User: Which surface of this bacterial SUI1 domain-containing protein does the nanobody cover?

Target sequence: MTKLTNGQGWAFVPELAPSAKRNQASPKPKIRSEKRSGKIVTVISGLHTYGTDRLNNIAKELKSLCASGGTVKNGVIEIQGDKTAQIREWFNKNL

Starting nanobody: QVQLQESGGGLVQAGGSLRLSCAASGNDSRYISRGWYRQAPGKEREFVAAIFSSGGTNYADSVKGRFTISRDNAKNTVYLQMNSLKPEDTAVYYCASYRPLYWGQGTQVTVSS

Co-folded model of the target and the binder:
Amino acid sequence: MTKLTNGQGWAFVPELAPSAKRNQASPKPKIRSEKRSGKIVTVISGLHTYGTDRLNNIAKELKSLCASGGTVKNGVIEIQGDKTAQIREWFNKNL
Amino acid sequence: QVQLQESGGGLVQAGGSLRLSCAASGNDSRYISRGWYRQAPGKEREFVAAIFSSGGTNYADSVKGRFTISRDNAKNTVYLQMNSLKPEDTAVYYCASYRPLYWGQGTQVTVSS
């Protein structure tokens, strides 16, 4: 008997309610439109800690959702067009 | 408010399999992304797998090919099938749901060699 958790198969790490000081699983993205040479690009930043593979998979989802091209550069996702509303809705439902 | 309940953890020999479940109750959780994270003693919580609202999936490199995340919308439940388990998979596994970020209480997985 080695821990305060004599519970059945779960060890309660400190309650997530005080998790304000812990790394959160899903940081809040910053989503903005930018004009570039007469075209609009939607820029999603604030997710640099996700790593490249995870960002590429999110970009794949957003490109499909928006029926638009896009890329991942330097920890930032760029989607062609003014797609802020659709992308915000996506992030309201997805990790 | 969303409530998450993990189950399916336990002790298993290396090379064995476990299936974790994350049942959700409350709002329209069928279309909200859910994921699995894990925390080993003395380490930071790390991403394991997620299933997007579209049904698309994402995995940490350390579990690709061994773990499979899936969803049963009728039961509001997400599963993590864990195969070919290794001692380094030993951790408390947490289910997470986004907007706002909720965590379950965790389920212990212990893989003995």

Advisor: It covers a helix running through target Asp53, Arg54, Asn57, Ile58 and Glu61, the chain's end from Trp90 to Leu95, and loop residues Phe12, Gln24 and Ala25. Numbering is sequential along each chain, with no antibody scheme. All structures and binding outcomes here are calculated, and none is measured. Each step makes substitutions in the parent, the best nanobody so far.

User: What happens with p.Tyr31Asn, p.Arg34Asn, p.Ser53Gly and p.Asn58Asp?

Advisor: Binder Tyr31 has no lasting contact, Arg34 grazes target Leu95, Ser53 hydrogen-bonds to target Asn94, and Asn58 lies against target Arg54 and Asn57, hydrogen-bonding to the latter. The variant comes out behind in the prediction, without a reliable placement. An aspartate near target Asp53 might be repelled, but no substitution is tested alone here.

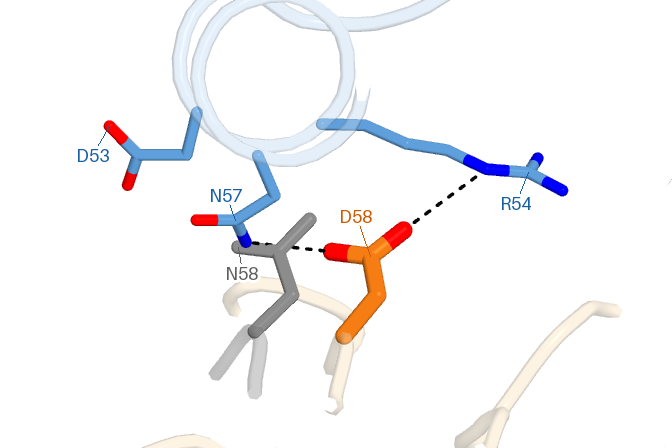
The p.Asn58Asp site near target Asp53, Arg54 and Asn57, with the old side chain gray, the new one orange and target residues blue. In every panel, a dashed line is a polar contact in that particular model; the text follows the consensus of the predictions, so the two can differ.

User: And p.Gly35Phe, p.Phe52Leu, p.Ser53Gly and p.Leu101His?

Advisor: Binder Phe52 nestles among target Ile58, Glu61, Trp90 and Asn94, while Ser53 bonds to Asn94. Gly35 skims target Leu95, and Leu101 rests on target Gln24. The set is predicted to destabilize the complex. Its position is uncertain, though lost aromatic packing could contribute.

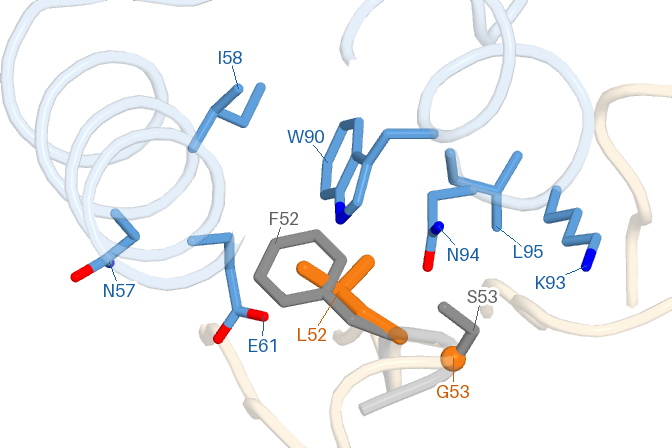
Substitutions p.Phe52Leu and p.Ser53Gly overlaid on the parent's pose, near target Ile58, Trp90 and Asn94.

User: What does p.Ser54Lys do?

Advisor: Binder Ser54 hydrogen-bonds to target Glu61. Lysine comes out behind in the prediction, and no dependable arrangement emerges. Although its charge complements glutamate, it may be too long to replace a short hydroxyl contact.

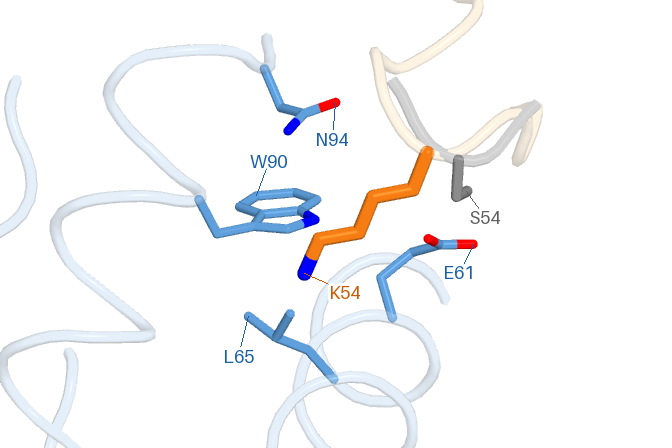
An overlay of p.Ser54Lys on the parent's pose, beside target Glu61.

User: How does p.Phe52Leu fare alone?

Advisor: The binder's ring sits against target Ile58, Glu61, Trp90 and Asn94. Replacing it is predicted to destabilize the complex, leaving the docking unresolved. Leucine is also hydrophobic, so the ring's broad, flat shape probably matters.

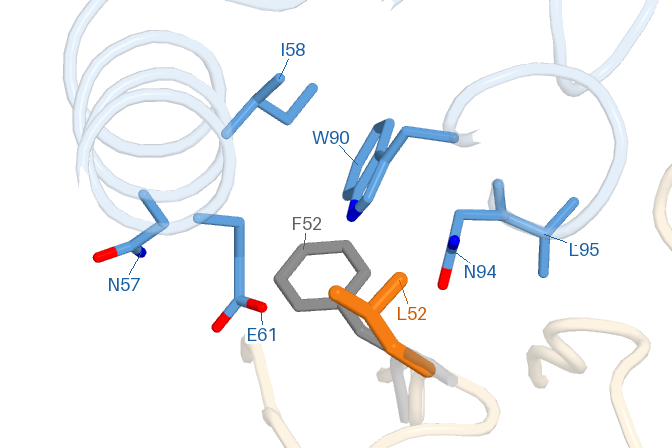
The p.Phe52Leu variant in the parent's pose, with target Ile58, Glu61 and Trp90.

User: What if it joins p.Ser33Thr, p.Asn58Asp and p.Arg99Leu?

Advisor: Besides the contacts of binder Phe52 and Asn58 with the target helix, this involves Ser33, which hydrogen-bonds to the backbone of target Lys93 and Leu95, and Arg99, which bonds to target Phe91's backbone and leans on Asn92. The prediction puts the variant behind, with no trustworthy pose. The leucine at binder position 52 could suffice to explain that.

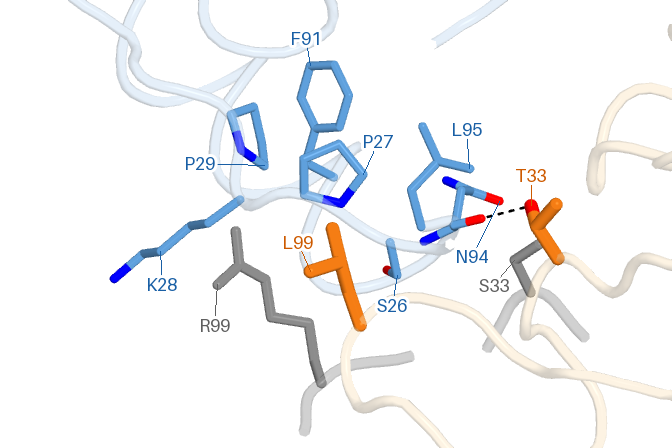
The p.Arg99Leu and p.Ser33Thr sites with target Phe91, Asn94 and Leu95.

User: How about p.Tyr31Thr, p.Arg34Lys, p.Gly35Ile and p.Tyr98Phe?

Advisor: Binder Tyr31 has no stable partner, Arg34 and Gly35 brush target Leu95, and Tyr98 presses against target Asn94 and Leu95. Together the substitutions are predicted to destabilize the complex. The fit is uncertain, and crowding by isoleucine where glycine has no side chain is just one possibility.

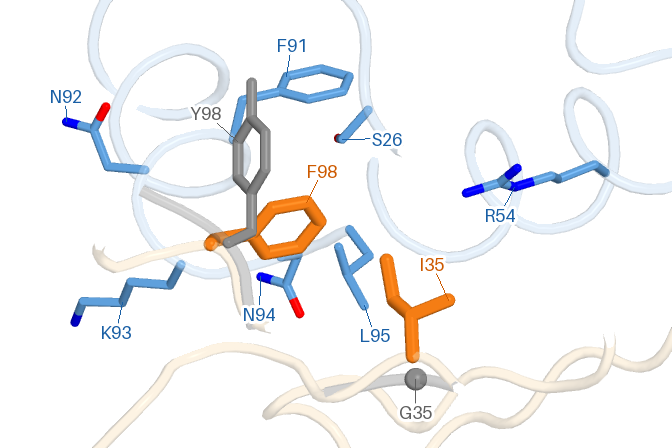
Substitutions p.Tyr98Phe and p.Gly35Ile superimposed on the parent's pose, near target Asn94 and Leu95.

User: What about p.Leu101Tyr?

Advisor: Binder Leu101, in CDR3, touches target Gln24. Tyrosine comes out behind in the prediction and yields no convincing placement. A rigid ring may fit poorly beside this target loop.

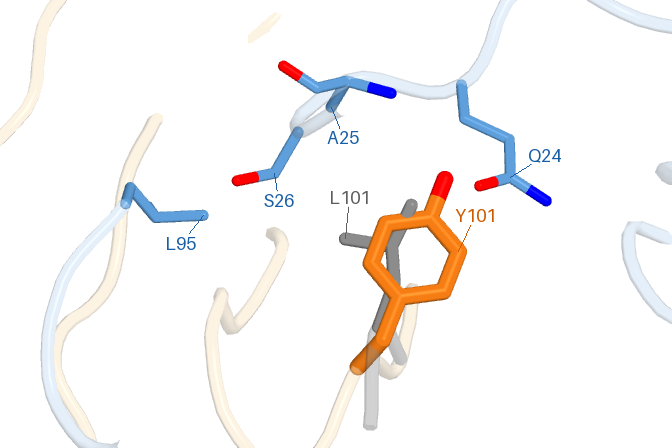
The p.Leu101Tyr variant placed on the parent's pose, by target Gln24, Ala25 and Ser26.

User: What follows from p.Ile32Ala, p.Gly56Ser, p.Arg99Phe and p.Leu101Ile?

Advisor: Binder Ile32 and Gly56 only graze target Lys93 and Glu61, respectively. Arg99 bonds to target Phe91's backbone, and Leu101 meets target Gln24. The combination is predicted to destabilize the complex, with its geometry unsettled. Phenylalanine's side chain cannot donate arginine's hydrogen bond, which may be part of the cause.

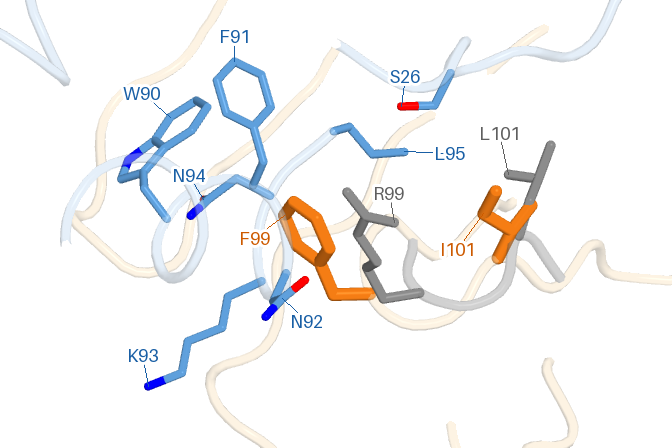
An overlay of p.Arg99Phe and p.Leu101Ile on the parent's pose, with target Ser26, Phe91 and Asn92.

User: And p.Phe52Arg?

Advisor: Binder Phe52 contacts target Glu61 as well as the hydrophobic Ile58 and Trp90. Arginine comes out behind in the prediction, lacking a credible pose. Any attraction to the glutamate apparently cannot make up for the ring's packing.

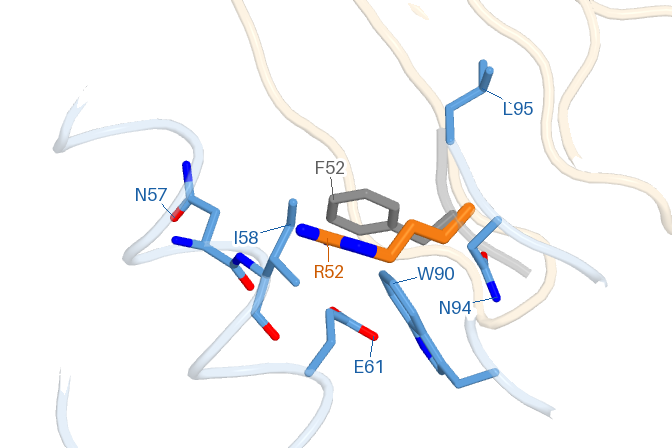
Substitution p.Phe52Arg laid over the parent's pose, among target Ile58, Glu61 and Trp90.

User: What do p.Ser33Gln, p.Gly35Tyr, p.Phe52Ile and p.Gly56Asn do together?

Advisor: Binder Ser33 holds target Lys93 to Leu95, Phe52 lies against target Ile58 and Trp90, and the glycines skim target Leu95 and Glu61. The predicted effect is to destabilize the complex, and new contacts cannot be assigned. Added bulk at the small residues and loss of the ring are both plausible causes.

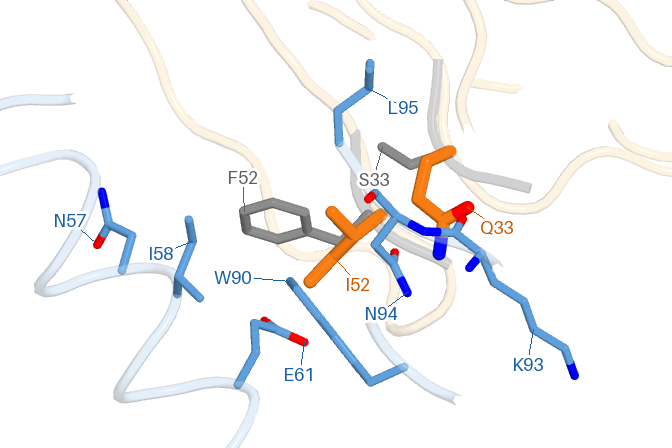
Substitutions p.Phe52Ile and p.Ser33Gln mapped onto the parent's pose, near target Trp90, Lys93 and Asn94.

User: What about p.Phe52Tyr, p.Gly56Lys, p.Ala96Tyr and p.Tyr98Arg?

Advisor: Binder Phe52 and Tyr98 both touch target Asn94, with Tyr98 also covering Leu95. Gly56 and Ala96 make glancing contact with target Glu61 and Leu95, respectively. This variant comes out behind in the prediction, its orientation in doubt. Enlarging the small residues may crowd the interface, so tyrosine at binder position 52 cannot be judged separately.

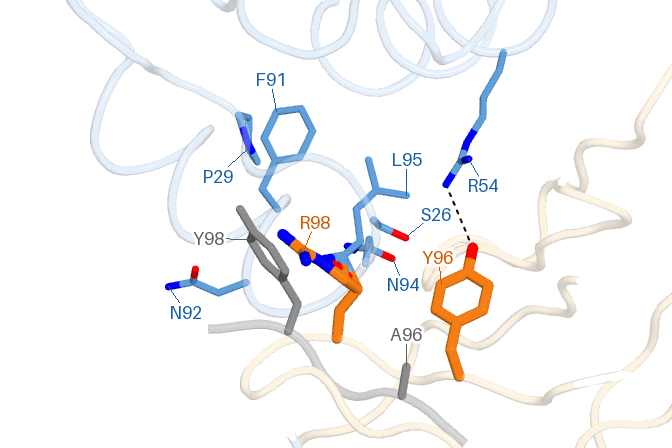
The p.Tyr98Arg and p.Ala96Tyr sites with target Phe91, Asn94 and Leu95.

User: How does p.Ala50Pro fare?

Advisor: Binder Ala50 just reaches target Leu95. Proline is predicted to destabilize the complex, and no firm pose results. It removes a backbone hydrogen-bond donor and might distort the strand leading to binder Phe52.

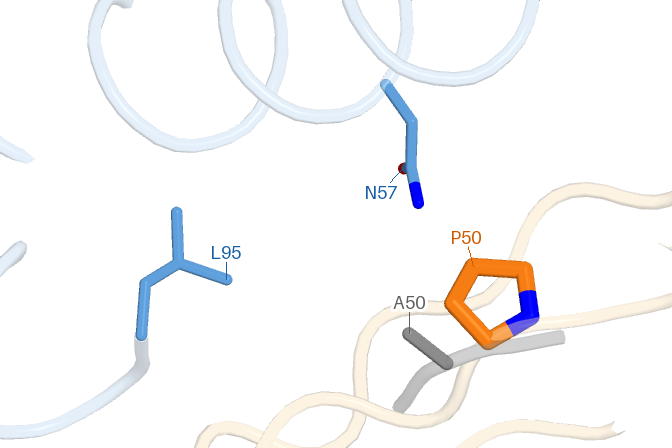
The p.Ala50Pro site near target Asn57 and Leu95.

User: And p.Ser33Gly, p.Arg34Leu, p.Phe52Leu and p.Arg99Ser?

Advisor: Binder Ser33 and Arg99 hydrogen-bond to backbone near the target's end, Arg34 brushes target Leu95, and Phe52 rests on target Ile58 and Trp90. In the prediction the set comes out behind, with no reliable docking. Since p.Phe52Leu is unfavorable alone, little can be inferred about the others.

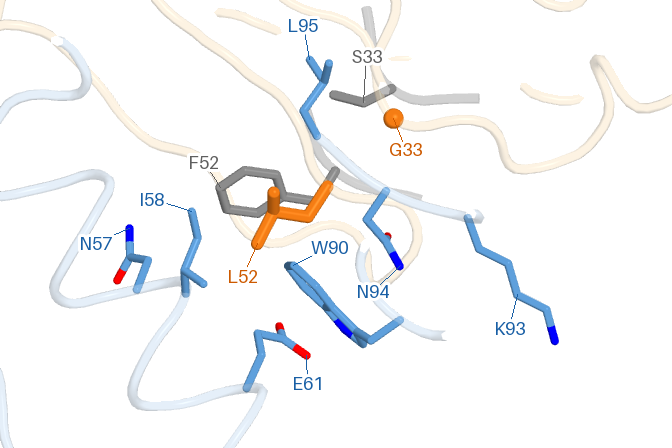
The p.Phe52Leu and p.Ser33Gly sites with target Trp90, Lys93 and Asn94.

User: What does p.Ile32Thr do?

Advisor: Binder Ile32, in CDR1, makes only marginal contact with target Lys93. Threonine is predicted to destabilize the complex, leaving the placement unclear. So faint a contact does not explain the result.

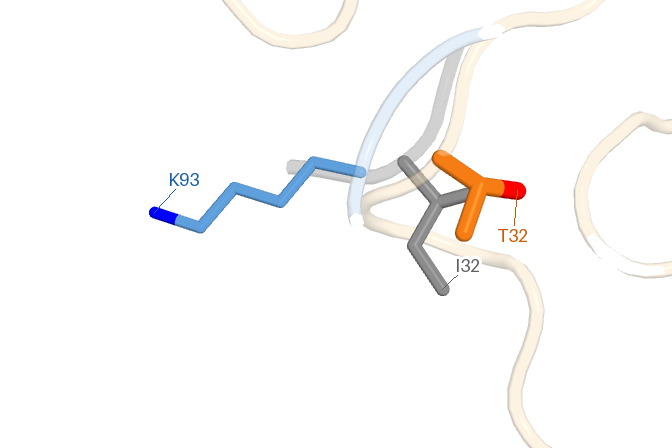
The p.Ile32Thr site beside target Lys93.

User: And p.Gly56Ile?

Advisor: Binder Gly56 lies just within reach of target Glu61. The prediction places isoleucine behind, without a settled pose. Glycine permits backbone angles that branched residues resist, and CDR2 may depend on that freedom.

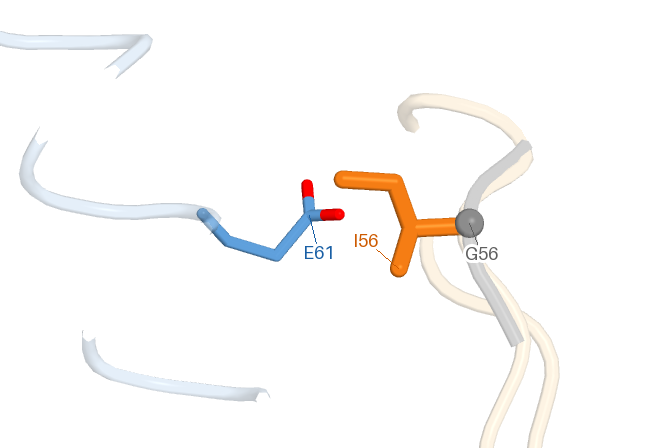
An overlay of p.Gly56Ile on the parent's pose, next to target Glu61.

User: What happens with p.Ser53Arg?

Advisor: Binder Ser53 hydrogen-bonds to target Asn94 through both backbone and side chain. Arginine is predicted to destabilize the complex, and its contacts remain undetermined. A positive charge near target Lys93 could be unfavorable.

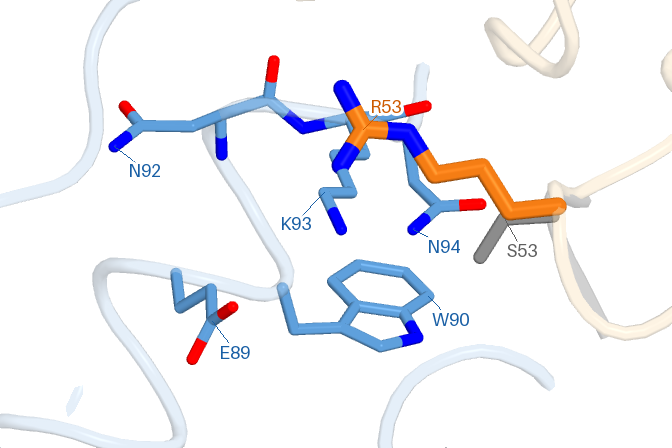
Substitution p.Ser53Arg set on the parent's pose, near target Glu89, Lys93 and Asn94.

User: What about p.Ser53Tyr, p.Asn58Ser, p.Tyr98Ser and p.Leu101Arg?

Advisor: Binder Ser53 bonds to target Asn94, Asn58 contacts target Arg54 and Asn57, Tyr98 covers target Asn94 and Leu95, and Leu101 touches target Gln24. The variant comes out far ahead in the prediction and becomes the parent, carrying all four substitutions forward.

The pose shifts. Binder Tyr53 retains the backbone bond to target Asn94, and Ser58 still lies against target Arg54 and Asn57, though without the hydrogen bond. Ser98 bonds to target Lys93's backbone and nestles against Lys93 and Asn94. Arg101 bonds to target Ser26 and rests on Leu95. Binder Tyr59 gains a backbone bond to target Asp53, while binder Asp61 moves away from that like charge.

A small serine may let CDR3 approach the target backbone, with arginine's long chain covering Leu95 in place of tyrosine. No substitution can be credited individually.

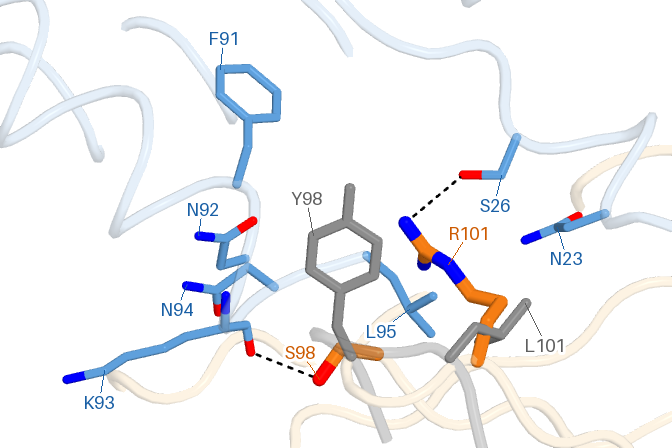
The p.Tyr98Ser and p.Leu101Arg sites with target Ser26, Lys93, Asn94 and Leu95.

User: And p.Ser97Ala on this parent?

Advisor: Binder Ser97 only brushes target Leu95. Alanine is predicted to stabilize the complex and is kept. Its own contact stays marginal, but the pose moves again. Binder Ser58 gains a hydrogen bond to target Asn57 and leaves Arg54, while Ser98 bonds to target Asn92's backbone and stops packing against Asn94. The Tyr59 bond disappears, and binder Asp61 again nears target Asp53. With such mixed changes, the benefit is probably indirect, perhaps through the shape of CDR3.

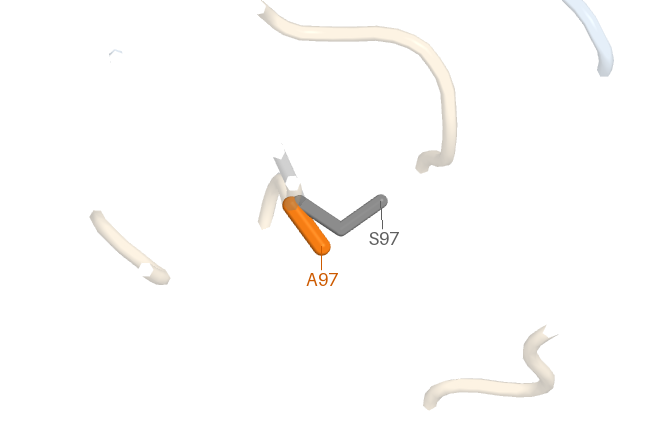
The p.Ser97Ala site, with the previous binder laid onto the new pose.

User: Which design is best overall?

Advisor: The one with p.Ser53Tyr, p.Asn58Ser, p.Ser97Ala, p.Tyr98Ser and p.Leu101Arg comes out far ahead of the start in the prediction, with a confidently modelled interface.

Final nanobody: QVQLQESGGGLVQAGGSLRLSCAASGNDSRYISRGWYRQAPGKEREFVAAIFYSGGTSYADSVKGRFTISRDNAKNTVYLQMNSLKPEDTAVYYCAASRPRYWGQGTQVTVSS

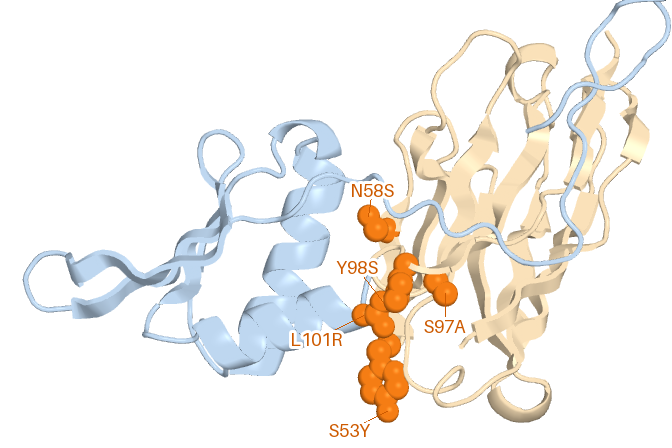
The final complex, with the target pale blue, the binder pale orange and the side chains that differ from the start as orange spheres.

User: What does this target want from a binder?

Advisor: The predictions favor hydrogen bonds along target Asn92 to Leu95, supplied by binder Ser33, Ser98, Arg99 and the backbone of Tyr53, with the small, nonpolar Ala50 and Pro100 against target Leu95. They favor phenylalanine at binder position 52, against target Asn57, Glu61, Trp90 and Asn94.

Along the target helix, short hydroxyl side chains at binder positions 54 and 58 bond to Glu61 and Asn57. Binder Phe47 rests on target Arg54, and binder Lys64 forms a salt bridge with target Asp53. Alanine is preferred to serine at binder position 97. Tyr53, Ser58, Ser98 and Arg101 are supported only as a group, and Arg101 keeps no clear contact in the final model.

In the starting binder, the predictions disfavor leucine or arginine at 52, lysine at 54, arginine at 53, proline at 50, threonine at 32, isoleucine at 56 and tyrosine at 101. Several of these positions scarcely touch the target, so a light contact should not be taken to mean a residue is free to change.